The target is holo-ACP synthase from Faecalibaculum rodentium, an enzyme that attaches a phosphopantetheine arm to acyl carrier protein. The site considered here spans helices, a strand and loops, and consists of a hydrophobic patch bordered by charged side chains.

Target sequence: MIEGTGCDLVRISRIDRYLDQLETRILSQADRRLAAGFSRKRRLEFAAGRFALKESLVKAFHGTRTAGSFLIETGESGQPVVVGERLRISCSVSHDGEYAMAWVVVES

The starting design is a minibinder of 79 residues: SDDEEEQLAKDKKRLKKAKKLFKKALKILEKDPKKFEKLVAKIQKLHGKTKTDPIKIQFFLILAILWEAKQKYLAKKAQ

Structure prediction before any mutation:
Amino acid sequence: MIEGTGCDLVRISRIDRYLDQLETRILSQADRRLAAGFSRKRRLEFAAGRFALKESLVKAFHGTRTAGSFLIETGESGQPVVVGERLRISCSVSHDGEYAMAWVVVES
Amino acid sequence: SDDEEEQLAKDKKRLKKAKKLFKKALKILEKDPKKFEKLVAKIQKLHGKTKTDPIKIQFFLILAILWEAKQKYLAKKAQ
């Protein structure tokens, strides 16, 4: 049964001014270590994707959870994985240089 | 356009209100955790109405700081 869905679209250039704060606030420790090896362009895309994903999760949970309550890690294939949740969460992130987009389906 | 300016003005007002609630929430967390949660919920509601990207990001950061403060409080209390 689908309990909620969410999506979010963010202009990547809007992330640039806040990159350091976002990396500190939204990335897991493992993802921060991973991003430390990226070019700035890739850091922006990665952070924008994670921001869009956390915004999508907030929508999918109907605003009952804050974005900080979700832990997102990077799977073996490079995909985002929401961890530590009882409900089944399917998600994806994509970007094209100007925008990052995420979507989420939450199932019971 | 006029629609974009109007949306930006609305979102700036929402952020100003959220910043006041944020300061209050940080002050009240240890004193009244139930009131802290009510203040966070008000900020979350304002965030949900916000469309302008730079302002959405600032809301996100405010809420992230409050969640971290809550986790530190809970960890300290568990000791």

All structures and binding effects described here are computed predictions, not experimental measurements.

Helix 3 of the binder supplies most of the starting interface. Its I57, F60 and L61 cover a target surface that includes Y18, L22, I26 and F51. On either side, binder K56 pairs with target D8, and binder E68 with target R25. From helix 2, Q44 hydrogen-bonds to the backbone of target R65, and H47 to target E55. Each trial makes substitutions in the working design, meaning the best binder so far.

Trial 1 changes three positions in helix 3. Should the binder carry D53E+I57W+W67T, its predicted affinity falls sharply. Binder D53 originally hydrogen-bonds to the backbone of target R11, I57 nestles among target R14, I15, Y18, L22 and F51, and W67 lies against target G68 and S69. The variant cannot be placed reliably, so its contacts are unknown. Tryptophan may be too bulky for position 57, but the three effects cannot be separated.

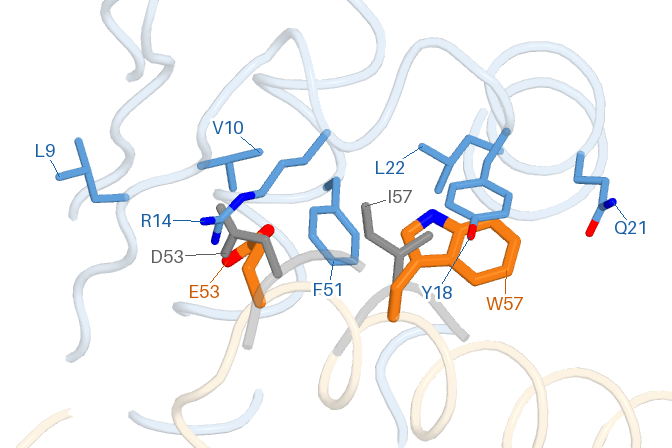
Binder I57W and D53E near target V10, R14, Y18 and F51, with old side chains in gray, new ones in orange and target residues in blue. Here and below, any dashes link polar atoms that lie close in one sampled model; the text goes by what most predictions agree on, which may be fewer bonds.

As for V40Y+H47K+W67H, in trial 2, the binder is expected to bind far worse. In helix 2, Y40 rests on target T66, which valine only grazes, and K47 turns the hydrogen bond with target E55 into a salt bridge. Binder H67 adds hydrogen bonds to target T66 and the G68 backbone. However, binder Q44 loses its hold on target R65 and T66. The new contacts may come at the expense of a better existing arrangement.

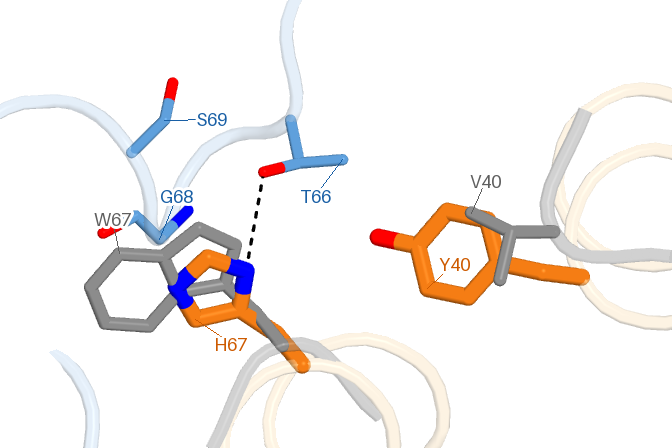
Binder W67H and V40Y beside target T66, G68 and S69.

In trial 3, the I57Q+L61I+A64I variant shows greatly reduced binding in the prediction. The original residues form a nonpolar stripe along helix 3, reaching from target I15 and F51 to R25, and no dependable structure emerges for the altered complex. Burying a polar amide at 57 or moving the side-chain branch at 61 could be costly, although no single substitution can be blamed.

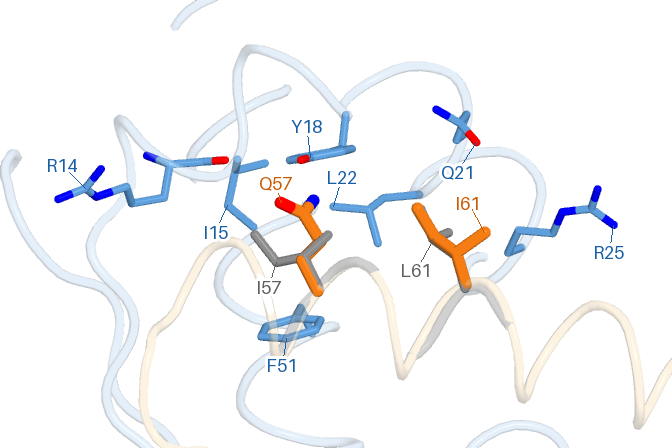
Binder I57Q and L61I, overlaid on the earlier pose, with target I15, Y18, L22, R25 and F51.

Trial 4 tests I65M, and the computed verdict is that it is inconsequential. Both side chains lean from helix 3 onto target R25. This contact seems to accept either a branched or a flexible hydrophobic group, and the working design keeps I65.

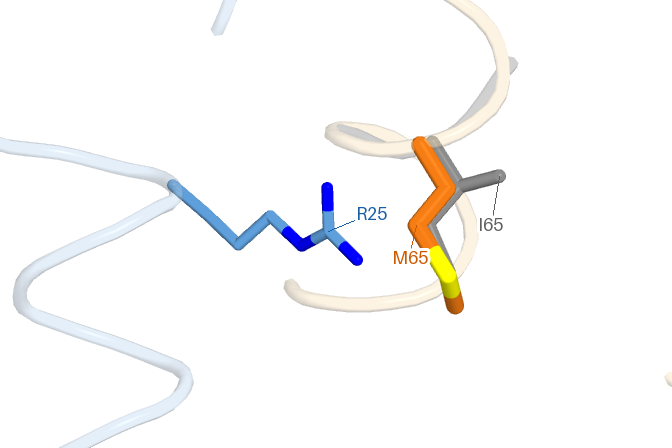
Binder I65M next to target R25.

Relative to the working design, W67Y in trial 5 leaves the modelled association about the same. Tyrosine covers target G68 and S69 just as tryptophan does. Such small residues leave the backbone accessible, and either flat ring can presumably lie against it. The binder retains W67.

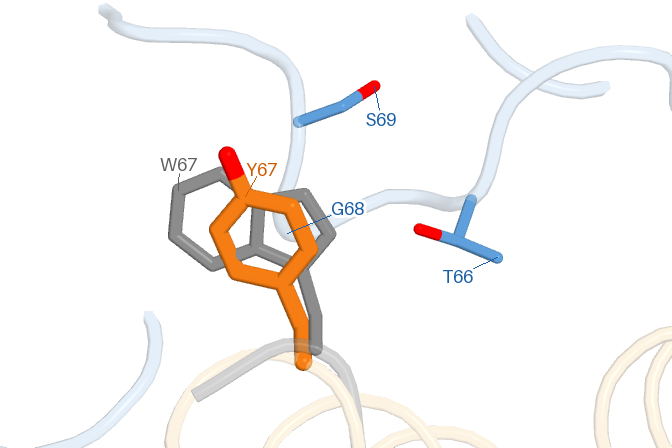
Binder W67Y with target T66, G68 and S69.

Should the binder carry F60W, as in trial 6, its expected affinity drops steeply. F60 projects from the middle of helix 3 into a pocket lined by target L22, I26, F51, K54 and A67. The tryptophan variant has no trustworthy placement, which suggests that the pocket cannot accommodate the larger double ring.

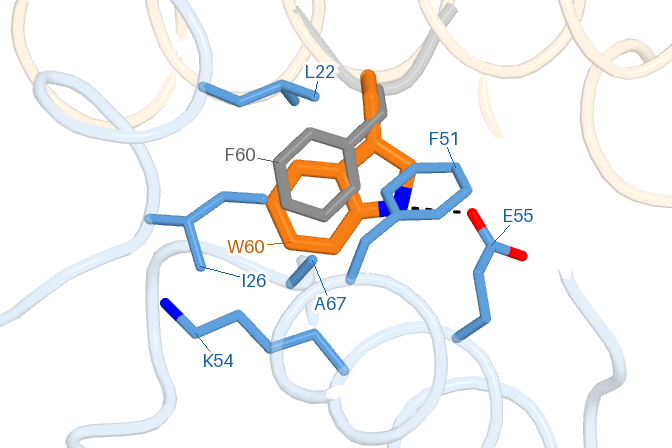
Binder F60W among target L22, I26, F51, K54, E55 and A67.

As for K56R+F60I+L61A, trial 7 ends with much poorer predicted binding. These substitutions affect the salt bridge to target D8 and two central hydrophobic contacts, and the resulting binding mode is uncertain. Shrinking binder residues 60 and 61 together may leave the surface around target L22 poorly covered. The arginine's own effect cannot be read from this combination.

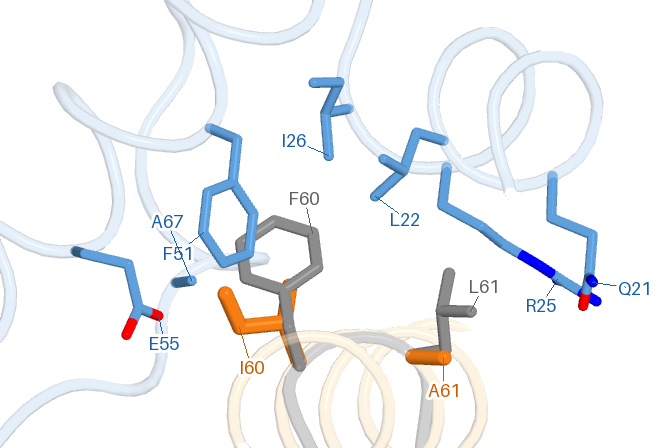
Binder F60I and L61A, superimposed on the earlier pose, near target Q21, L22, R25, I26 and F51.

The E68R variant of trial 8 shows a large loss of computed binding. E68, far along helix 3, both touches target R25 and forms a salt bridge with it. The new contacts cannot be assigned with confidence, but reversing the charge probably replaces attraction with repulsion.

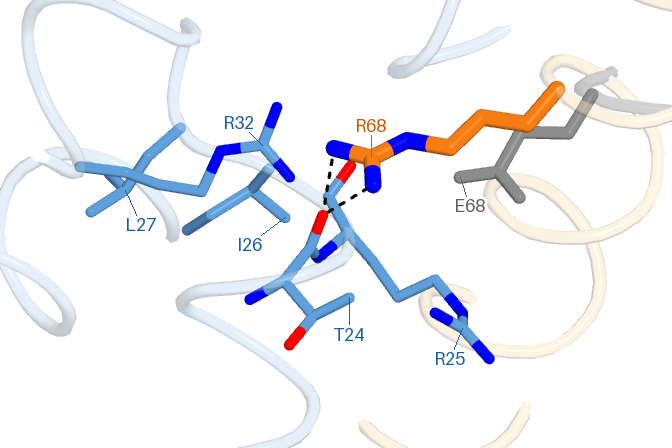
Binder E68R near target T24, R25 and R32.

Trial 9 tests E68Q, and the predicted verdict is strongly detrimental. Glutamine is nearly the same shape as glutamate, and it still lies against target R25 and hydrogen-bonds to it. What disappears is the salt bridge. Together, the two substitutions at binder position 68 imply that the negative charge itself matters.

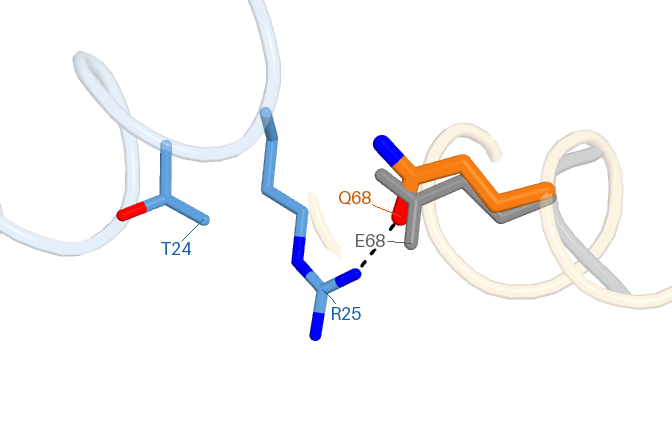
Binder E68Q beside target T24 and R25.

Compared with the working design, Q44H in trial 10 makes little difference to the predicted association. Histidine preserves the hydrogen bond to the backbone of target R65 and the contact with T66, and adds a bond to the backbone of target G63. The extra bond brings no evident benefit, perhaps because it only replaces one made with water. The binder keeps Q44.

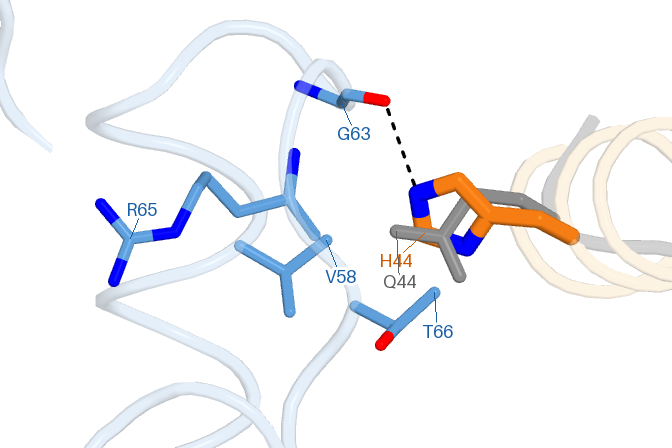
Binder Q44H with target V58, G63, R65 and T66.

Should the binder carry D53F+F60L+W67L, in trial 11, its modelled affinity falls a long way. Phenylalanine cannot reproduce aspartate's side-chain hydrogen bond to target R11, and the leucines remove rings that face target F51 and G68. Any of these changes could contribute, and the complex is too uncertain to distinguish them.

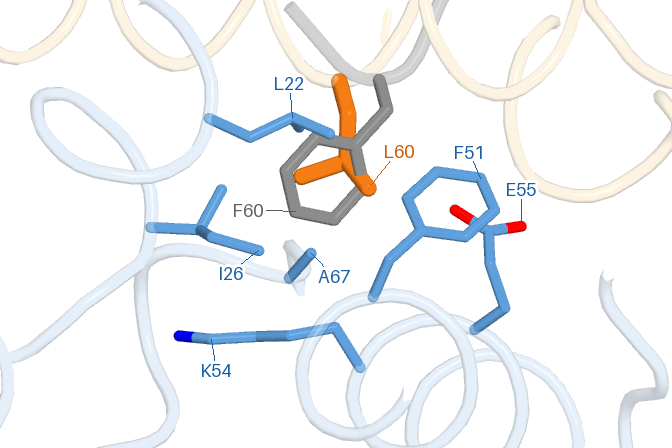
Binder F60L amid target L22, I26, F51, K54 and A67.

As for F60M, in trial 12, the binder is predicted to bind better. Methionine keeps the contacts with target I26, F51, K54 and A67, gives up L22 and reaches E55. Elsewhere, binder Q44 gains a hydrogen bond to the backbone of target G63, and binder K56 settles against target E55. Binder E68 loses its packing against target R25 but keeps the salt bridge. A flexible, unbranched side chain may let the helix seat more comfortably. F60M enters the working design.

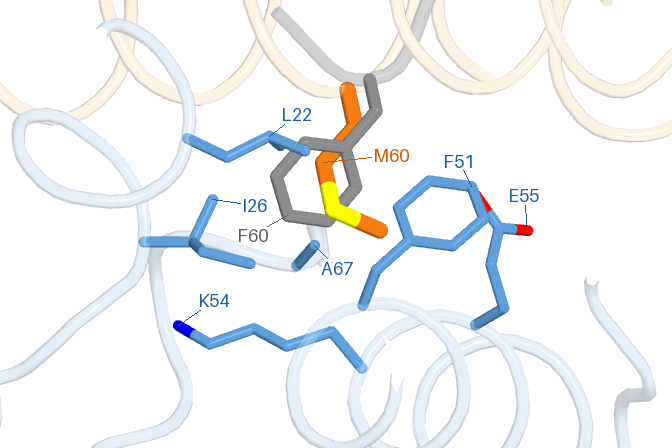
Binder F60M among target L22, I26, F51, K54, E55 and A67.

In trial 13, the K56Y variant shows much weaker predicted binding. Near the start of helix 3, tyrosine still touches target E55 and adds F51, but offers target D8 only a hydrogen bond in place of a salt bridge. Binder I57 also loses contact with target I15. With two target carboxylates nearby, added packing seems a poor exchange for a positive charge.

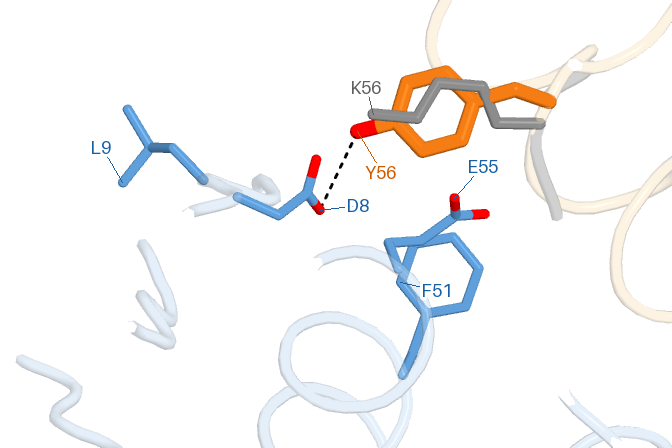
Binder K56Y near target D8, L9, F51 and E55.

For L61F, in trial 14, the computed verdict is severely detrimental. The ring retains leucine's contacts with target Q21, L22 and R25 and also meets Y18, while binder H47 reaches target V58. Yet binder I57 parts from target R14 and L22, and binder Q44 loses its bond to target G63. The bulkier residue may push its neighbors out of position.

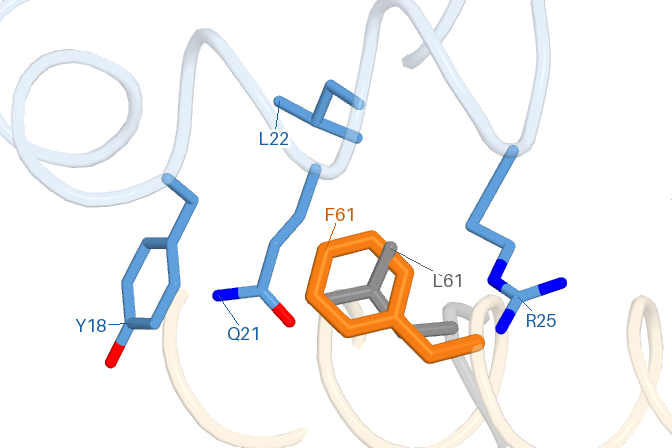
Binder L61F with target Y18, Q21, L22 and R25.

Relative to the working design, L61R in trial 15 greatly weakens the expected association. No reliable arrangement of the two proteins is found. Arginine would bring a long, positive side chain to a site between target L22 and R25, where both burial and like charge are probably unfavorable.

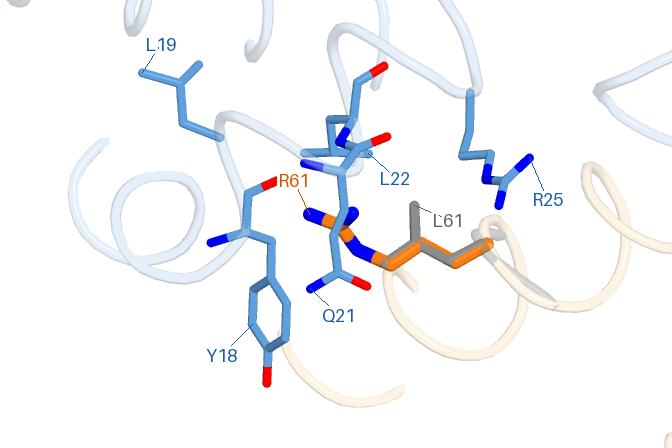
Binder L61R, overlaid on the earlier pose, near target Y18, Q21, L22 and R25.

Should the binder carry A64I, as in trial 16, its predicted affinity rises. Alanine, one helical turn beyond binder M60, touches only target R25, whereas isoleucine also reaches I26 and A67. Filling this space apparently outweighs the contacts lost between binder I57 and target R14 and between binder M60 and target I26. A64I is carried forward. It also appears in trial 3, on a different background, which shows how an unfavorable combination can contain a useful substitution.

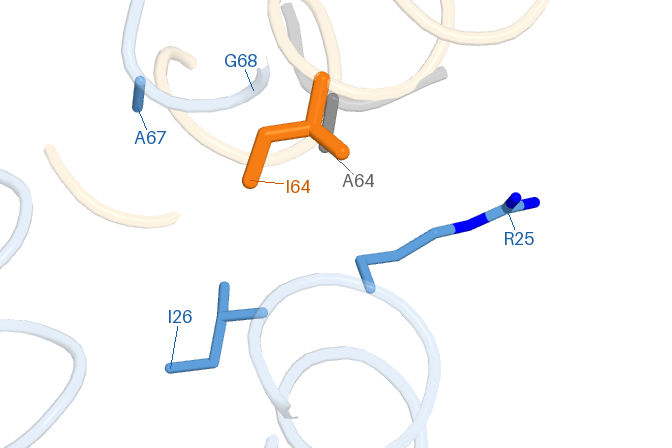
Binder A64I beside target R25, I26, A67 and G68.

As for T50V+P54D+M60F, in trial 17, the binder is expected to bind about as well as before. Binder position 50, in a loop, makes no lasting contact in either form. D54 exchanges proline's contact with target R14 for a salt bridge to target R17 and a hydrogen bond and packing with Y18. Binder F60 adds target L22 and I26, but among other shifts, binder D53 loses its bond to target R11. Gains and losses may cancel, and none of the three substitutions is kept.

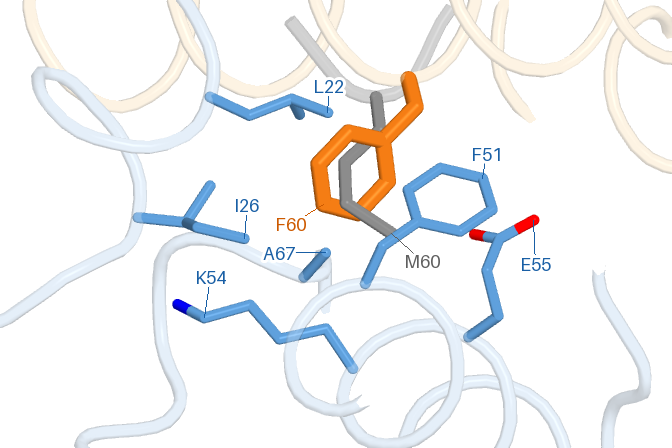
Binder M60F among target L22, I26, F51, K54, E55 and A67.

In trial 18, the F36H+K56R+F59I variant shows improved binding in the prediction. Binder R56 forms salt bridges with both target D8 and E55, hydrogen-bonds to the backbone of target L9 and rests on F51. Binder I57 and I64 lose contact with target I15 and I26, respectively. Arginine's broad charged group can serve several partners, making it a plausible source of the gain. Binder positions 36 in helix 2 and 59 in helix 3 have no persistent target contact before or after, but could act through the fold. All three substitutions join the working design.

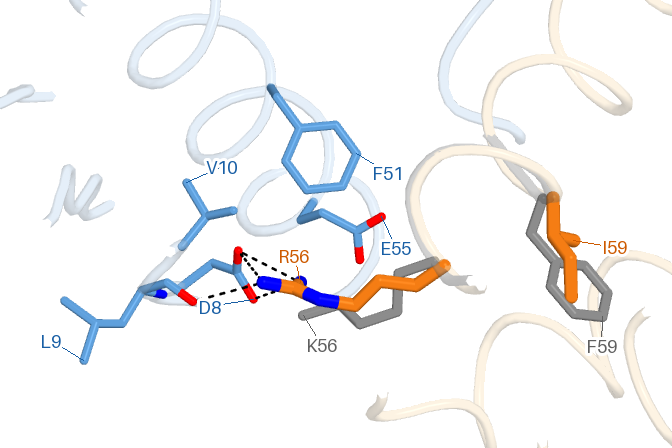
Binder K56R and F59I with target D8, L9, V10, F51 and E55.

Relative to this working design, I57L in trial 19 leaves the computed association essentially unaltered. Leucine keeps target Y18, L22 and F51 as partners and trades R14 for I15, while neighboring binder residues gain and lose contacts. The site appears to tolerate either of these equally sized aliphatic side chains, and I57 stays.

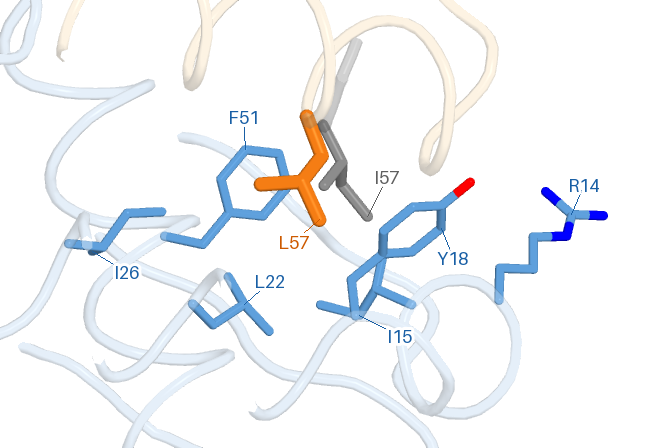
Binder I57L amid target R14, I15, Y18, L22 and F51.

The best design overall is therefore that of trial 18, carrying F36H+K56R+F59I+F60M+A64I. Its interface is modelled with confidence, and it is predicted to bind far better than the starting design.

Final sequence: SDDEEEQLAKDKKRLKKAKKLFKKALKILEKDPKKHEKLVAKIQKLHGKTKTDPIRIQIMLILIILWEAKQKYLAKKAQ

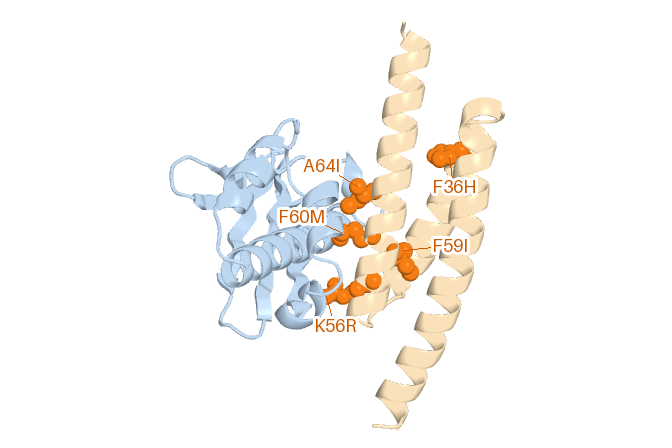
The whole final complex, with the target in pale blue, the binder in pale orange and side chains that differ from the start as orange spheres.

For this target, the predictions favor a helix with moderately sized hydrophobic residues at its center: isoleucine or leucine at binder position 57, methionine at 60, leucine at 61 and isoleucine at 64. Complementary charges flank this core. Binder position 56 suits a positive residue facing target D8 and E55, arginine in the best design, and position 68 suits glutamate facing target R25. The binder's periphery is more permissive, accepting glutamine or histidine at 44, isoleucine or methionine at 65, and tryptophan or tyrosine at 67.

The predictions disfavor tryptophan at 60, phenylalanine or arginine at 61, and removal of either flanking charge. They also suggest judging each new contact by what it displaces, since a side chain can touch more of the target while the interface as a whole fares worse.